Nanobody mutations against a Microscillaceae Nudix hydrolase domain-containing protein

The target is a Nudix hydrolase domain-containing protein from Microscillaceae: MPPNFRLKAFCLLLRDNQMLLSKHFDKNRNDYFVRPLGGTVEFQERSEDTLRREINEEIGAEIIEPQLVTVMEDIFDYRGEPYHDVVFLYHAKFADASWYQKDDIVCTEMDGAVFPTYWLSLEEIKENGYRLVPDGLEAVLKNTLLS

The starting nanobody, numbered sequentially along its chain: QVQLVESGGGLVQAGDSLRLSCAASGRTSLTVASAWFRQAPGKEREFVAAIQSLFGSTYYADSVRGRFTISKDNAKNTVNLRMNSLKSEDTAIYYCAATETLRPVDAAPPSAYDYWGQGTQVTVSS

The predicted pose of the binder on its target:
Amino acid sequence: MPPNFRLKAFCLLLRDNQMLLSKHFDKNRNDYFVRPLGGTVEFQERSEDTLRREINEEIGAEIIEPQLVTVMEDIFDYRGEPYHDVVFLYHAKFADASWYQKDDIVCTEMDGAVFPTYWLSLEEIKENGYRLVPDGLEAVLKNTLLS
Amino acid sequence: QVQLVESGGGLVQAGDSLRLSCAASGRTSLTVASAWFRQAPGKEREFVAAIQSLFGSTYYADSVRGRFTISKDNAKNTVNLRMNSLKSEDTAIYYCAATETLRPVDAAPPSAYDYWGQGTQVTVSS
């Protein structure tokens, strides 16, 4: 099988000191990881449009004002398979502000897989022993307000 | 919409301490950074300090580093500036500011901020 090269679009949705993150179990590492919502950029799709499509499919929400924060590389192994992702990292807002009041949001992917989604601060991620992905995301966010 | 109201300004002597508070109201949960700026007579508005909501990281102008402390209380929706060892050069109108824009914001220019308060006067006599 060819290697997994992917273009990904991930959406930072922020509330106070928290990020909206889906939670996943990695059986090979025996740990949990958390990541922003989003998904794979499809052939001939702009990454901004991927973001809108994926957020709607996953949680039923509409986003507005997407702004590209940076582009990241994420090279990792997952469930015995190697991956090479190019990640378009966006910041956006919910069109309907009621989403900022929802806790325990459920993320449903196209294959029907369901993941819990939480508003998590960096402190909460560390206290729970979760791994924040893509690797390097924390550093990017910590330095975004510096020039 | 976010509304910002500063308080705590006044007349103090050099070497004194003063605490400014910025009360935020409205849809404040979207704020990604808050800051204090100041403007002395005949000068441009200059950056004093900023605090990032997500990580709580703080940034200070060199002229105030070690003397001023910015902090944020999310429960009370306030951003505070504790000013120690005040000098006459600190005399200015102090403004609270906030932004909802994460990417890529240089904290120092006033153009980085979406919302502004009316300002509070701090006067330091020698």
């Amino acid at each position: 099988m060819p290697p997994n090269f992917r273009l990904k679009a991930f959406c930072l949705l922020l509330r106070d000191n928290q990020m909206l993150l889906s939670k996943h179990f990695d059986k090979n590492r025996n740990d949990y990881f958390v990541r922003p919502l989003g998904g794979t950029v499809e052939f001939q799709e702009r990454s901004e449009d991927t973001l809108r499509r994926e957020i709607n499919e996953e949680i039923g929400a509409e986003i507005i004002e997407p702004q590209l924060v940076t582009v990241m590389e994420d090279i990792f192994d997952y469930r015995g398979e190697p991956y090479h992702d190019v990640v378009f990292l966006y910041h956006a807002k919910f069109a309907d502000a009621s989403w900022y009041q929802k806790d325990d949001i459920v993320c449903t992917e196209m294959d029907g897989a369901v993941f819990p989604t939480y508003w998590l601060s960096l402190e909460e991620i560390k206290e729970n022993g979760y791994r924040l992905v893509p690797d390097g995301l924390e550093a990017v966010l910590k330095n975004t307000l510096l020039s | 919409q976010v509304q910002l109201v500063e308080s705590g300004g006044g007349l103090v002597q050099a070497g004194d301490s003063l605490r400014l508070s910025c009360a935020a109201s409205g849809r404040t949960s979207l704020t990604v950074a808050s800051a204090w700026f100041r403007q002395a007579p005949g000068k441009e508005r200059e950056f004093v300090a900023a605090i990032q909501s997500l990580f709580g990281s703080t940034y200070y102008a060199d002229s105030v580093r070690g003397r001023f402390t910015i902090s944020k209380d999310n429960a009370k929706n306030t951003v505070n500036l504790r000013m120690n060892s005040l000098k006459s050069e600190d005399t200015a109108i102090y403004y609270c500011a906030a932004t909802e824009t994460l990417r890529p914001v240089d904290a120092a220019p006033p153009s980085a901020y979406d919302y502004w308060g009316q300002g509070t006067q701090v006067t330091v006599s020698s």

Every structure and outcome here reflects a computer's prediction of the interface, not a laboratory measurement.

1. The first design carries S29F in CDR1, where serine forms a backbone hydrogen bond with the target's D16. It is predicted to bind better than the start and becomes the reference. F29 keeps that bond and adds packing on the target's Y100, so the gain probably comes from covering aromatic surface that serine cannot reach.

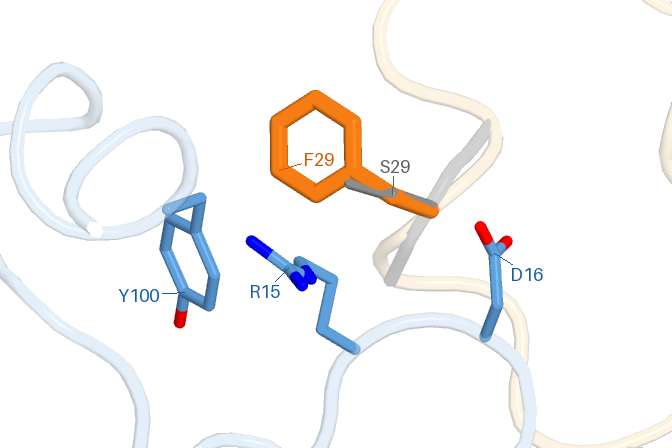
S29F beside target R15, D16 and Y100, with the old side chain gray, the new one orange and target residues blue. In every panel, a dashed line is a polar contact in that particular model; the description keeps to bonds found in a majority of the models.

2. T28S and L30D alter CDR1, where T28 grazes the target's D16 and L30 rests on its Y100. Computed binding falls sharply, and both are dropped. S28 has no lasting contact, while D30 meets target K93 and hydrogen-bonds to Y100. These contacts do not explain the fall, though the binder's A33 also loses its packing on target L145.

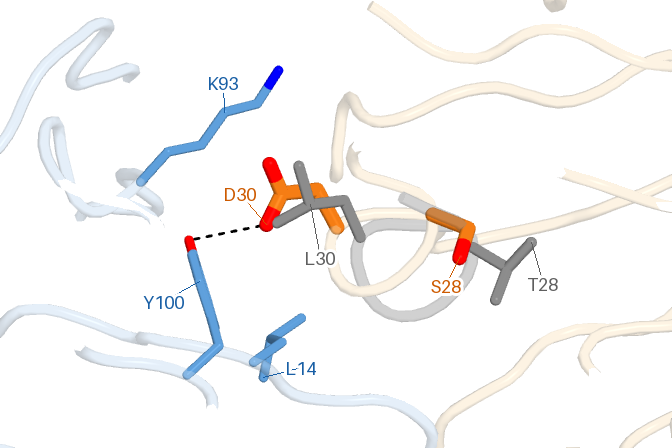
L30D and T28S with target L14, K93 and Y100.

3. S53R replaces a CDR2 serine that brushes the target's D16 and N17. The design is predicted to bind worse, so the reference stands. R53 packs on D16 and forms a salt bridge with it, which may not repay the cost of stripping water from two charges and restraining a flexible side chain.

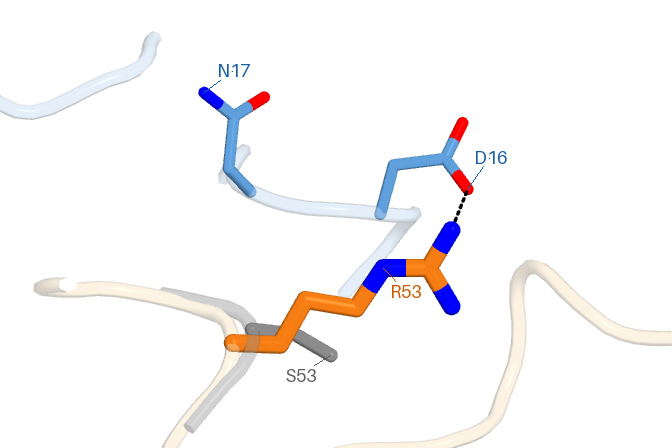
S53R near target D16 and N17.

4. F29V is paired with R103L in CDR3. F29 engages the target's D16 and Y100, while R103 skims its Q67 and T144. Computed binding goes down, and neither mutation is kept. V29 retains both partners and adds target R15, and L103 stays marginal. Valine may cover Y100 less fully than a ring does, but losing the arginine could matter too.

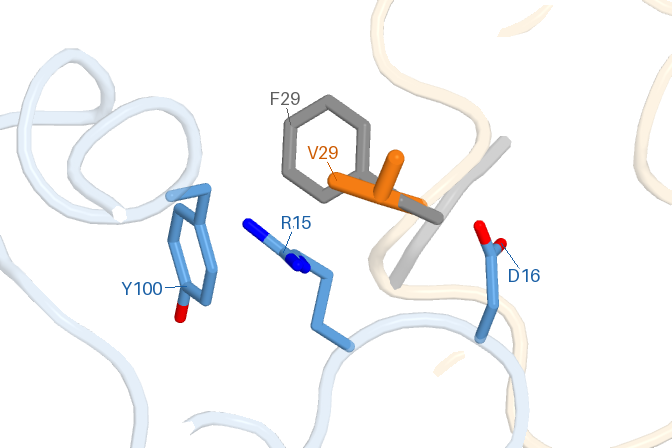
F29V with target R15, D16 and Y100.

5. L30F enlarges the leucine lying on the target's Y100, and F55Q replaces a CDR2 ring packed against its L122, E138, L141 and K142. This design is predicted to bind far worse and is discarded. It has no reliable placement on the target, so new contacts cannot be read. Glutamine may be too polar for a largely hydrophobic patch, or F30 too bulky.

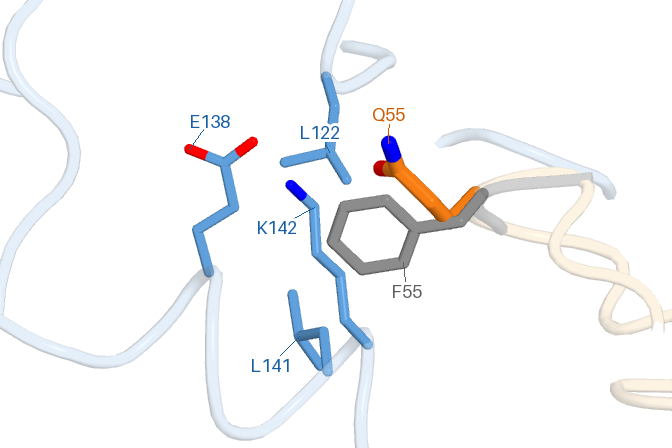
F55Q with target L122, E138, L141 and K142.

6. V32M changes a CDR1 valine at the edge of the target's L14 and H91, and L102P a CDR3 leucine packed on its H91 and T144. Computed binding drops steeply, leaving the reference in place. The binder's position becomes uncertain. Proline could distort CDR3 and remove the leucine's packing, while methionine could crowd the same site.

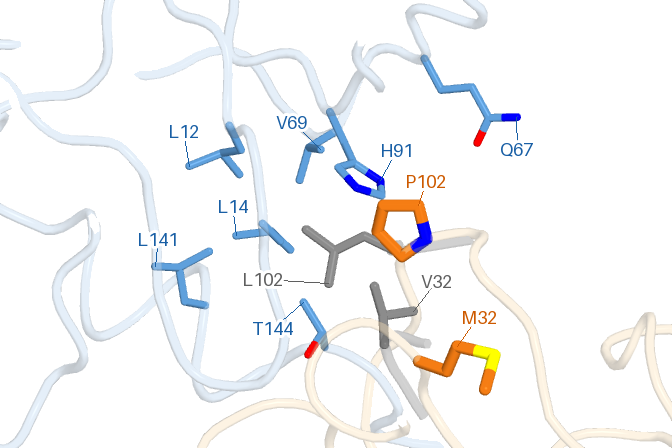
L102P and V32M laid onto the earlier design's pose, with target L14, H91 and T144.

7. S53Y comes with E100T in CDR3. S53 lightly touches the target's D16 and N17, and the binder's E100 forms a salt bridge with target K93. The pair is predicted to bind better and becomes the reference. Y53 packs on D16, and T100 trades the salt bridge for a hydrogen bond involving backbone, still with K93. CDR1 rearranges, with F29 losing its bond to D16 and L30 moving from target Y100 to K93. A rigid, neutral ring may suit D16 better than arginine does, though either mutation could supply the gain.

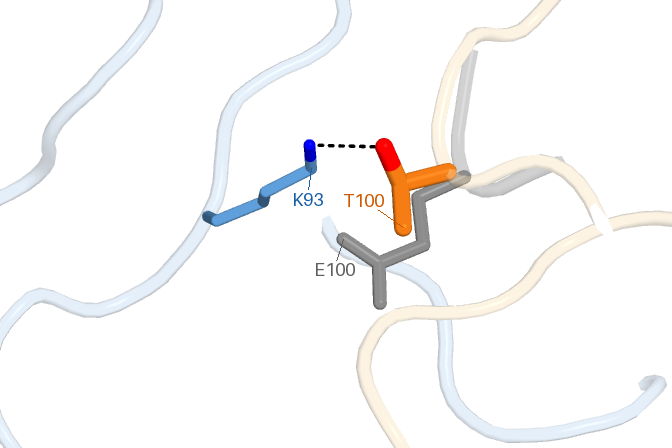
E100T beside target K93.

8. V32P and L102Y change two binder residues facing the target's L14 and H91, which V32 grazes and L102 packs against. Predicted binding is much worse, and the pair is set aside. No dependable binding arrangement emerges. Proline may disturb the CDR1 backbone, or tyrosine's hydroxyl may fit poorly on this mostly nonpolar strand surface.

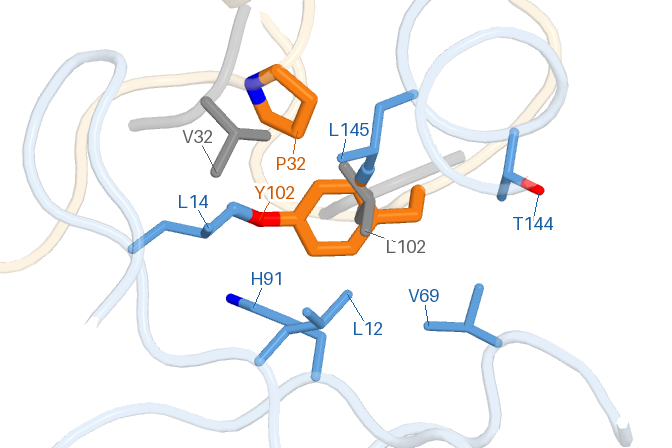
L102Y and V32P with target L14, V69, H91 and L145.

9. L54R replaces a CDR2 leucine lying on the target's N17, M19 and L141, while L102I reshapes the side chain on its L14 and H91. Computed binding goes far down, so the reference is unchanged. The modelled complex is too uncertain to show contacts. A charge against M19 and L141 is a plausible cause, although isoleucine's branching next to the backbone may also spoil the fit.

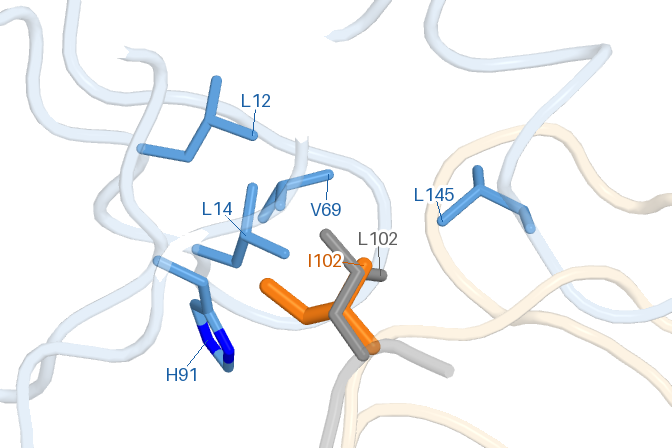
L102I laid onto the earlier design's pose, with target L14, H91 and L145.

10. A107L enlarges a CDR3 alanine that just reaches the target's L146. Computed binding is essentially unchanged, and the mutation is not kept. L107 finds no stable partner, and contacts elsewhere are both gained and lost. Extra hydrophobic bulk probably offers little unless it meets the target.

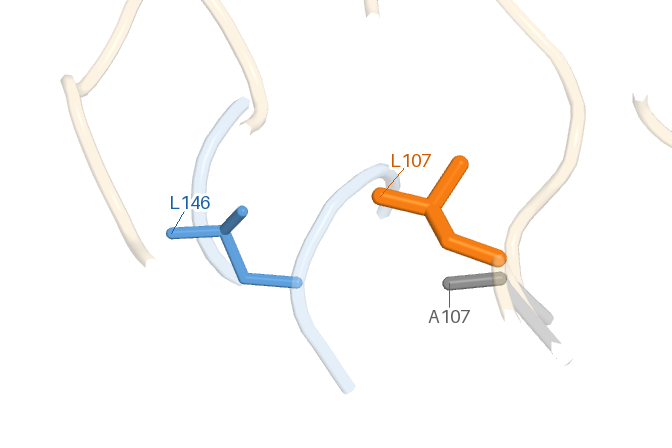
A107L near target L146.

11. R103L and V105N alter CDR3 residues that skim the target's T144 and L145, with V105 also reaching L146. The design is predicted to bind worse and goes no further. Both new side chains make only glancing contact, while CDR1 shifts. Asparagine may be a poor neighbor for leucines, but R103L has now appeared in two designs that lose ground, so it is also suspect.

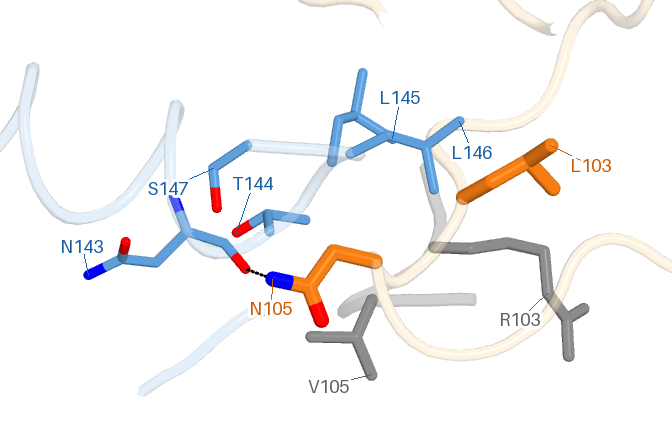
V105N and R103L along target N143 through S147.

12. F55L shrinks the ring packed on the target's L122, E138, L141 and K142, and Y113N replaces a CDR3 tyrosine with no persistent target contact. Computed binding goes up, giving a new reference. L55 keeps K142 and moves onto target L145 and L146, while N113 stays off the interface. Leucine plausibly nests well among the leucines at this helix end, although an indirect effect of N113 cannot be excluded.

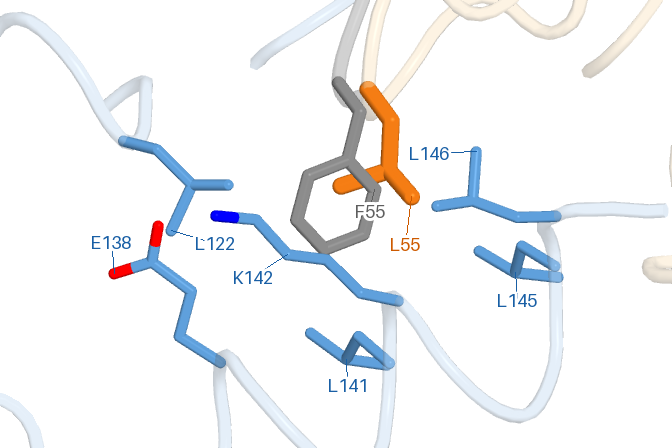
F55L with target L122, L141, K142, L145 and L146.

13. S57A removes a CDR2 hydroxyl at the fringe of the target's L145 and L146. The design is predicted to bind about as well as the reference, which is retained. A57 only brushes L146, suggesting that the hydroxyl contributes little.

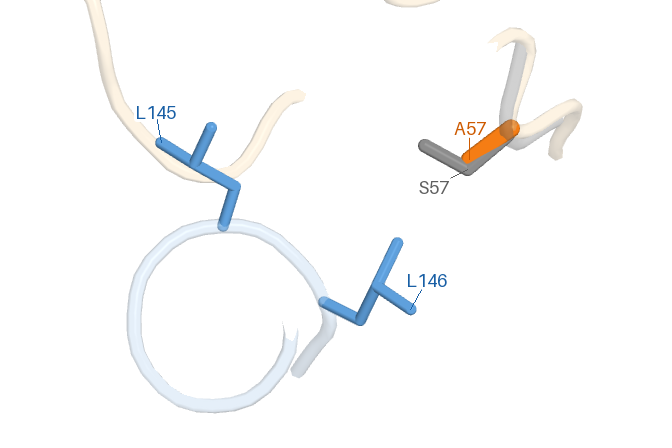
S57A near target L145 and L146.

14. L30D is now combined with G56E in CDR2. L30 packs on the target's K93, and G56 has no regular partner. This design is predicted to bind better and takes over as the reference. D30 stays on K93, and E56 packs on and hydrogen-bonds to target N17. The binder's R27 also gains a bond to the backbone of target F94. The new reach to N17 may help, as may an acid near lysine. L30D's different fate in design 2 could reflect its partner there, T28S, or competition for K93 from the binder's E100, since replaced.

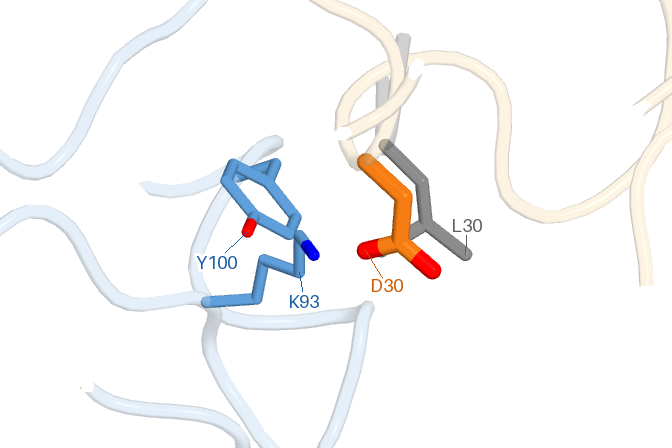
L30D with target K93 and Y100.

15. Y53I replaces the ring on the target's D16, and L102F enlarges the leucine on its L14, H91 and L145. Computed binding goes down, and the reference holds. I53 touches D16 and N17, and F102 spreads onto target L12, V69, L141 and T144. However, the binder's L54 loses target L14, and its framework K72 loses a salt bridge to D16. The larger ring may displace neighboring contacts, or the tyrosine may be missed.

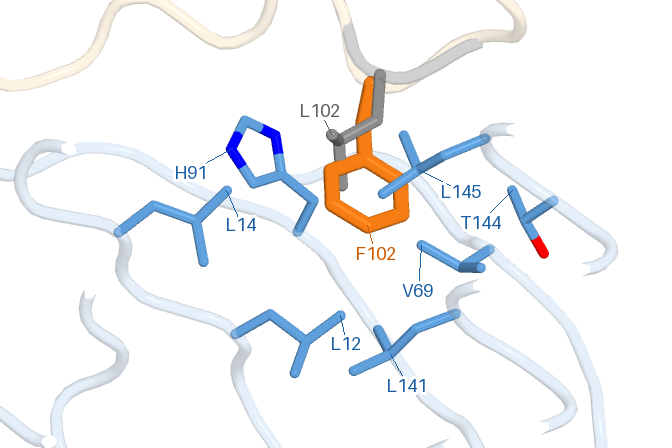
L102F with target L12, L14, V69, H91, L141, T144 and L145.

Design 14 is the best overall and is predicted to bind far better than the start. It carries S29F, L30D, S53Y, F55L, G56E, T100 in place of E100, and Y113N: QVQLVESGGGLVQAGDSLRLSCAASGRTFDTVASAWFRQAPGKEREFVAAIQYLLESTYYADSVRGRFTISKDNAKNTVNLRMNSLKSEDTAIYYCAATTTLRPVDAAPPSANDYWGQGTQVTVSS

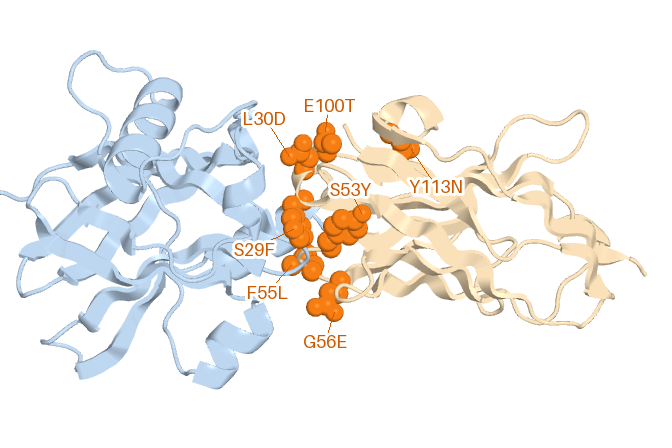
The final complex, with the target pale blue, the binder pale orange and side chains that differ from the start as orange spheres.

The predictions favor a binder that covers the target's hydrophobic strand and helix surface with leucines. L54 lies on target L14, M19 and L141, L55 on K142, L145 and L146, and L102 on L14, H91 and L145. Every design replacing L54 or L102 is predicted to bind worse, although each includes a second mutation. The binder's V105 adds backbone hydrogen bonds near the target's C-terminus.

Around the target's D16 loop, the predictions favor aromatic rings at binder positions 29 and 53, with F29 also covering target Y100, and accommodate a glutamate at 56 reaching N17. The binder's K72 supplies a salt bridge to D16. At target K93, the favored combination is aspartate at binder position 30 with neutral threonine at 100.

The predictions argue against arginine at binder position 53 and, less directly, against charged or polar residues at 54 and 55, replacing V32 or R103, and prolines at 32 or 102. The fringe mutations at 57 and 107 bring no computed benefit, and an added salt bridge or wider contact does not by itself mean better predicted binding.